Mutational analysis of a nanobody designed against YbeY

The target is the endoribonuclease YbeY from Halieaceae.

Target sequence: MTARVTIDRNTHVPTPADGLIKAWTTETLAASSRGKVEYPEICIRITDKEEAAHFNKVYRSKTQATNVLSFPADLPPGTPSGLLGDLVICAQVVQQEAKLQNKSEEAHWAHMVIHGVLHLLGHDHQVPTDADAMEALEVELLERFSFPNPYELTESSEGAQP

Starting nanobody, numbered sequentially along the chain: EVQLVESGGGLVQPGGSLRLSCVGSGRTESLLIQGWYRQAPGQEPEFLARIAYDGSTNYADSVKGRFTISRDLAKSTVYLQMDYLKPEDTAVYYCNALDYALARHAWGQGTQVTVSS

Predicted structure:
Amino acid sequence: MTARVTIDRNTHVPTPADGLIKAWTTETLAASSRGKVEYPEICIRITDKEEAAHFNKVYRSKTQATNVLSFPADLPPGTPSGLLGDLVICAQVVQQEAKLQNKSEEAHWAHMVIHGVLHLLGHDHQVPTDADAMEALEVELLERFSFPNPYELTESSEGAQP
Amino acid sequence: EVQLVESGGGLVQPGGSLRLSCVGSGRTESLLIQGWYRQAPGQEPEFLARIAYDGSTNYADSVKGRFTISRDLAKSTVYLQMDYLKPEDTAVYYCNALDYALARHAWGQGTQVTVSS
């Protein structure tokens, strides 16, 4: 499987190297049955908190920046295509969450990328069993990169999750 | 919602140039990223170029140095300047945008570019 991953950045916060983001993306595509296209394509924008919060407030009726948003390509049914869509990831929110959850930044970045790619592949939280299956796949993928289970690291009453 | 309409396609000789336009209407200020894809017969759609809200640009390796994306915010228009065209560039060209408000892509209807050998 050869994936095309395009990454652009509008942030001053340190972010993982392109090679790491591409590796996490590629492994996620390979692991999901829904990602079995020959030449999958994903674009990733890494943005800052000000841009993300502005767009959320003005256009989505939310007061805070979102860590990762998925924009599926939504091509017509039956169209043979590897074009999956876009991710928009707010670097400052990922960094802040890693600190608050006592996680390494690299581990949290990997989780956010994996999570976003699974959403582009059509995994979501339509029902509780779908949510459980998606989380299990996230944990498996993170383990392949030697990252711990993020759902076991959650603080007790705070319940901080991606 | 946002509507996108491409124009400027046509027949051109190898080595020639074309400029495609993508006019947006509706709530275009909610668009985080605008760009271009193409699809040749029997092929997968291919990313070409994009321009983000902050004006930054990104290009596919296959078109770097030959294609240039630009925009005119006052006209809600994004352009794709295509130079040194090759027969391999023959395709339907689609403009597209990320509509942040709807968390989805918006797509144009496409415009045909044919580079005859």

All structures and effects described here are computed predictions, and none has been confirmed by experiment.

1. The first mutant combines D54E and A103L. In the starting nanobody, the initial reference, D54 in CDR2 hydrogen-bonds to target N10 and forms a salt bridge with R45, while A103 in CDR3 only grazes target R60 and S70 to P72. Predicted affinity following these mutations turns out higher, and the mutant becomes the reference. E54 keeps the salt bridge but lies near the like-charged target E51, and L103 rests against target L69 and F71. The added hydrophobic contact may outweigh some lost framework contacts, although neither mutation can be credited separately.

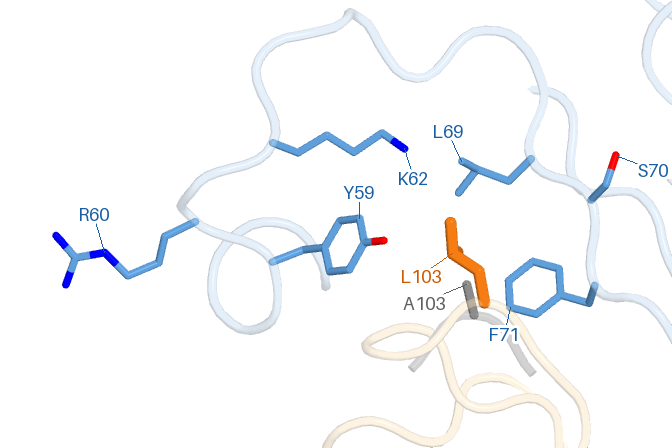
A103L beside target R60, L69 and F71, with the old side chain gray, the new one orange and target residues blue. Here and below, any dashes link polar atoms that lie close in one sampled model; the text follows the consensus of the predictions, so the two can differ.

2. R27F in CDR1 and A101E in CDR3 replace residues that lightly touch target V58 and Y59, respectively. Introducing both is expected to leave binding about the same, so the reference stays. F27 lies against target Y59, while E101 remains peripheral. Extra contact at this edge seems to add little.

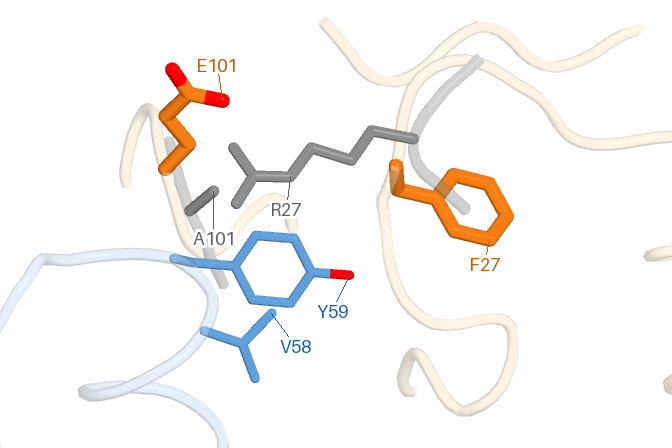
R27F and A101E near target V58 and Y59.

3. E29D shortens a CDR1 residue that, in the reference, only brushes target F55. The mutant's modelled affinity comes out about even, and it is not retained. D29 contacts and hydrogen-bonds to target Y59, but these interactions bring no evident benefit.

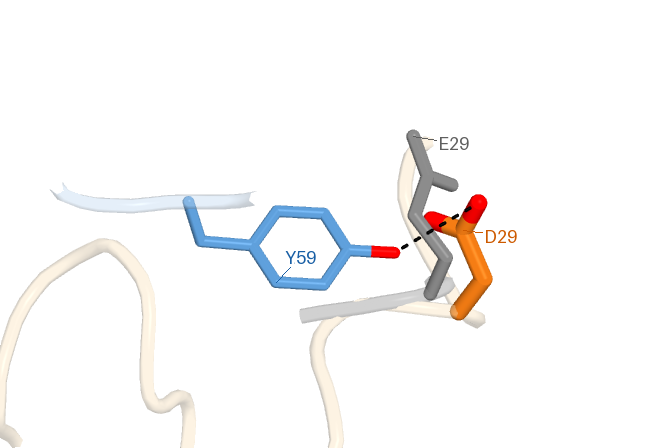
E29D beside target Y59.

4. L98F enlarges a CDR3 residue seated against target F71 and D86. Computed affinity turns out far lower, and leucine is kept. The mutant cannot be placed reliably on the target, so its contacts are unknown. The rigid ring is plausibly too bulky for the space that leucine fills.

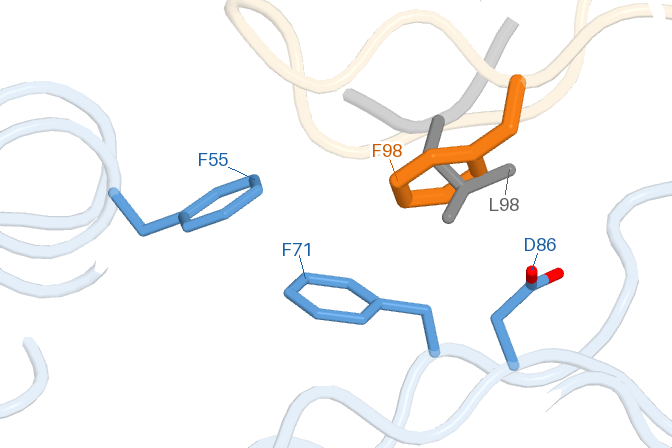
L98F with target F55, F71 and D86.

5. A101L lengthens a binder side chain that scarcely reaches target Y59. Introducing it is predicted to leave binding essentially intact, and the reference is unchanged. Leucine now leans on that tyrosine, suggesting again that more contact there is worth little.

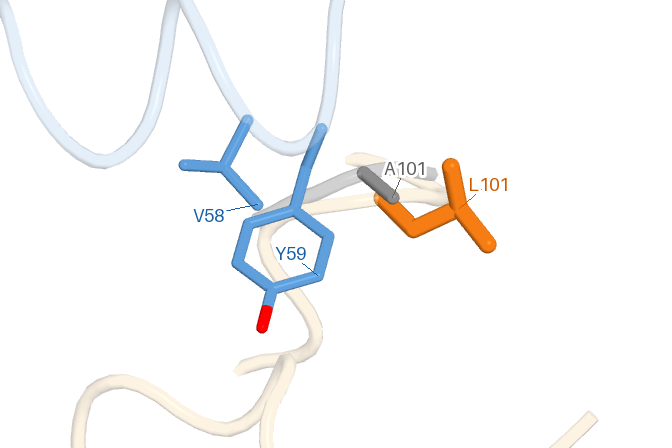
A101L near target V58 and Y59.

6. N58R alters a CDR2 residue in marginal contact with target T6. Set against the reference, its predicted affinity comes out ahead, and the mutation is carried forward. Arginine makes fuller contact with T6, probably because its longer side chain reaches that target strand more easily. Its charge may also suit the nearby target D8.

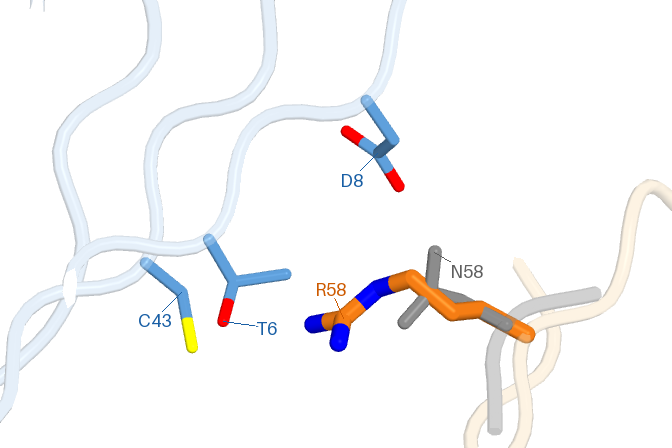
N58R with target T6, D8 and C43.

7. Y100K replaces a CDR3 tyrosine that nestles among target F55, N56, R60, L69 and F71 and hydrogen-bonds to N56. Modelled affinity following the mutation is much lower, so tyrosine stays. No dependable bound structure emerges. A flexible, charged lysine is presumably a poor substitute for a ring in these largely hydrophobic surroundings.

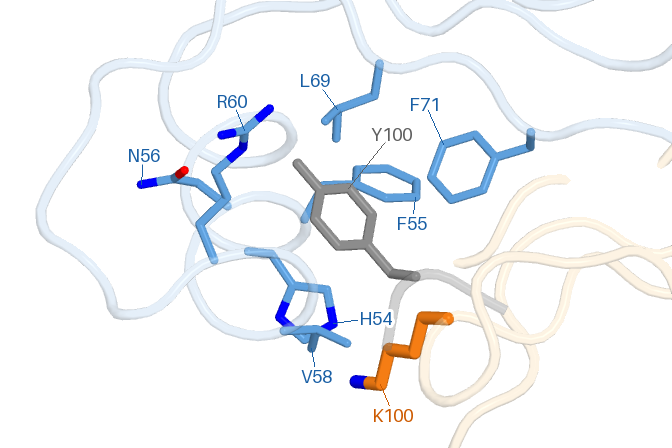
Y100K among target F55, N56, R60, L69 and F71.

8. E29V changes a binder glutamate that, in the current reference, lies against target Y59 and hydrogen-bonds to it through the backbone. Introducing valine is expected to raise binding, and this mutant becomes the reference. V29 itself hardly meets Y59, but binder L32 shifts toward that residue and binder Y53 gains contact with target E51 and H54. Since aspartate makes no appreciable difference here, the benefit may come from removing the charge or from letting neighboring loops settle differently.

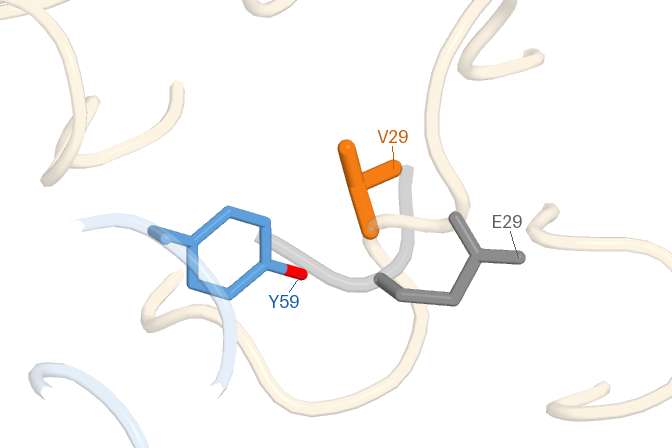
E29V beside target Y59.

9. Y53D replaces the CDR2 ring lying along target helix residues E51, H54 and F55. The mutant's computed affinity comes out far behind that of the reference, and it is discarded. Of these contacts, D53 keeps only F55. Placing a negative charge near target E51 probably compounds the loss of contact area.

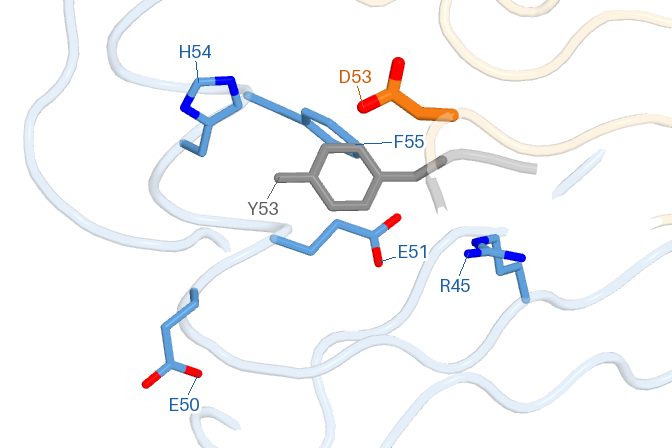
Y53D with target E51, H54 and F55.

10. L103A and H105N change CDR3 together. L103 touches target R60, L69 and F71, while H105 sits against target F71 to A73 and G85, hydrogen-bonding to D86 and the backbone of F71 and P72. Predicted affinity turns out far lower, and neither mutation is kept. A103 makes only glancing contact, and N105 retains the backbone bonds but loses the D86 bond and most of the packing. Either reduction in size could be responsible.

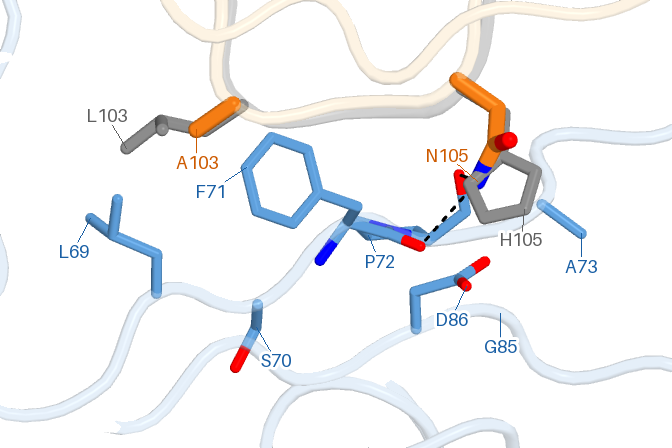
L103A and H105N with target L69, F71, P72, A73 and D86.

11. Y100I substitutes the binder tyrosine now surrounded by target F55, Y59, L69 and F71. Introducing isoleucine is predicted to lower binding sharply, and the reference stands. I100 touches the same residues, yet binder L32, I33 and L103 each lose some contact with the target. Taken with the lysine result, this suggests that the site needs tyrosine's size and flat shape, and that hydrophobicity alone is insufficient.

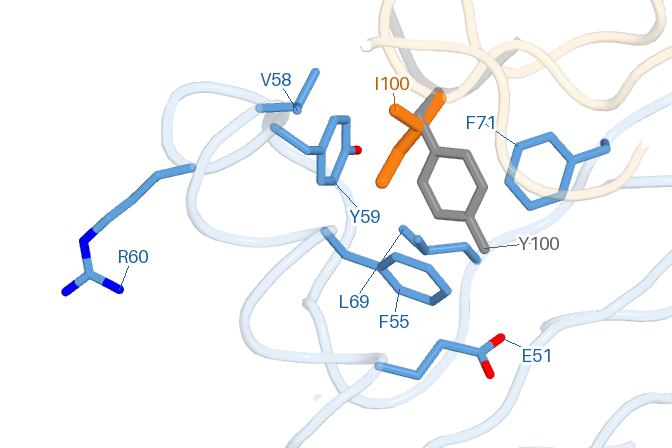
Y100I among target F55, Y59, L69 and F71.

12. R58Q and L98Y alter the binder arginine resting on target T6 and the leucine against target F71 and D86. In modelled affinity the mutant falls far behind the reference and is dropped. Its placement is too uncertain to assign contacts. Crowding by an aromatic ring at position 98 would agree with L98F, although R58Q may contribute.

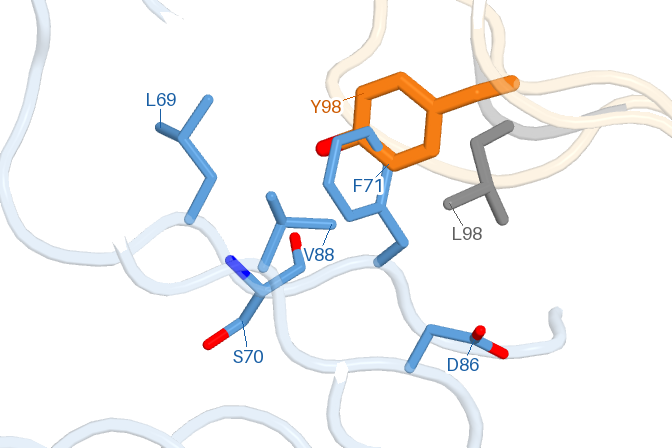
L98Y, laid onto the earlier design's pose, with target L69, F71, D86 and V88.

13. D99L replaces a CDR3 aspartate that only skims target F71. Expected affinity following the mutation is much lower, so aspartate is retained. No reliable complex is obtained, and the slight original contact does not explain the loss. D99 may instead shape the loop that presents binder L98 and Y100.

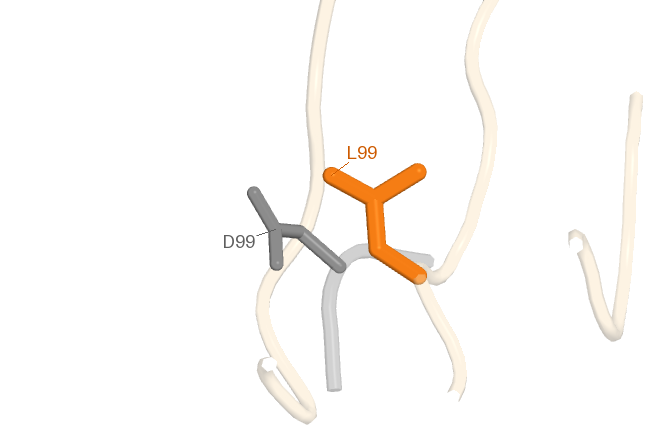
D99L, laid onto the earlier design's pose, with no target residue close enough to draw.

14. H105N, now alone, replaces the binder histidine fitted against target F71 to A73 and G85 and bonded to D86. Introducing it is computed to weaken binding greatly, and histidine stays. Asparagine preserves hydrogen bonds to the target backbone and D86 but lies closely against only A73, while binder I33 loses target R45. The ring's packing therefore appears essential, and this mutation could by itself account for the decline in mutant 10.

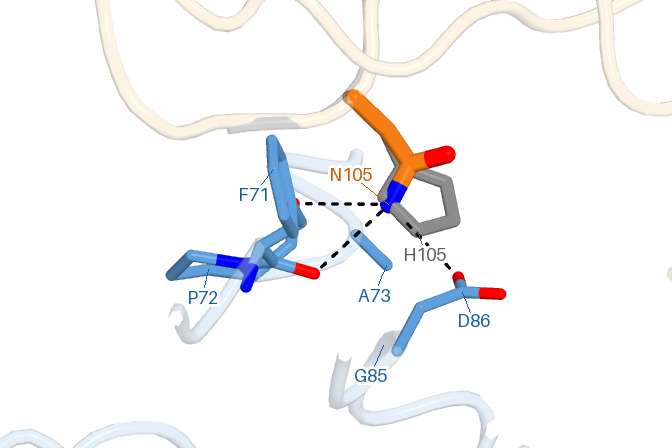
H105N with target F71, P72, A73, G85 and D86.

15. D99K reverses the charge of the binder aspartate at the fringe of target F71. Its predicted affinity comes out far behind, leaving the reference in place. The binding mode is unresolved. Because both a hydrophobic and a basic replacement fare badly, a role for aspartate in loop structure becomes more plausible.

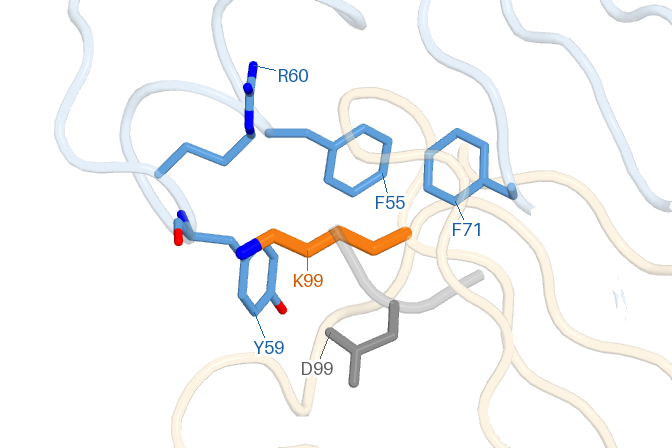
D99K, laid onto the earlier design's pose, with target F55, Y59, R60 and F71.

16. L31R and Y53S change a CDR1 leucine that grazes target H54 and F55 and the CDR2 tyrosine covering target E51, H54 and F55. Modelled affinity turns out about unchanged, and the pair is not adopted. R31 contacts and hydrogen-bonds to target H54, while S53 hydrogen-bonds to target E51 and still touches F55. These interactions may compensate for the missing ring, without the repulsion suspected for aspartate.

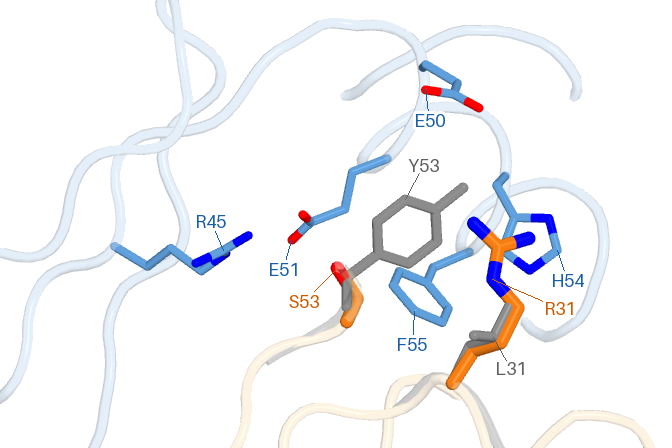
L31R and Y53S with target E51, H54 and F55.

The best design overall is mutant 8, which carries E29V, D54E, N58R and A103L. It is predicted to bind far better than the starting nanobody, and its interface is modelled with confidence.

Final sequence: EVQLVESGGGLVQPGGSLRLSCVGSGRTVSLLIQGWYRQAPGQEPEFLARIAYEGSTRYADSVKGRFTISRDLAKSTVYLQMDYLKPEDTAVYYCNALDYALLRHAWGQGTQVTVSS

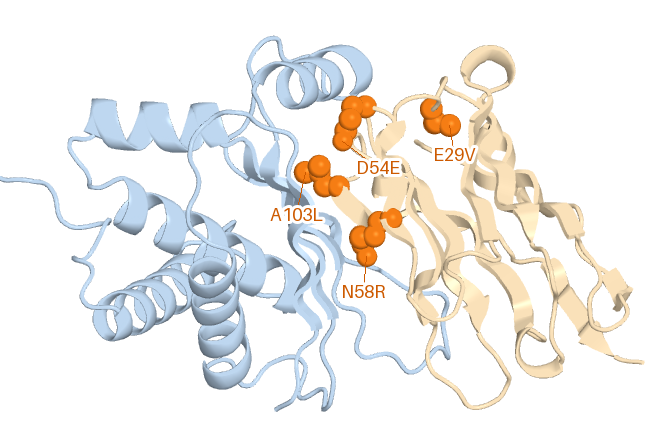
The final complex, with the target pale blue, the binder pale orange and the side chains that differ from the start as orange spheres.

Against YbeY, the predictions favor a CDR3 closely fitted to the surface around target F55, L69, F71 and D86. On the binder, this means leucine at 98, tyrosine at 100 and histidine at 105, with aspartate at 99 despite its minimal contact. Leucine at 103 and glutamate at 54, which pairs with target R45, are favored jointly. A long, basic arginine is preferred at 58 and a small, uncharged valine at 29. Position 53 suits tyrosine, although serine is tolerated alongside arginine at 31. The changes to avoid are aromatic rings at 98, loss of the rings at 100 or 105, replacement of D99 and aspartate at 53, while larger side chains reaching for target Y59 from binder positions 27 or 101 offer no clear predicted gain.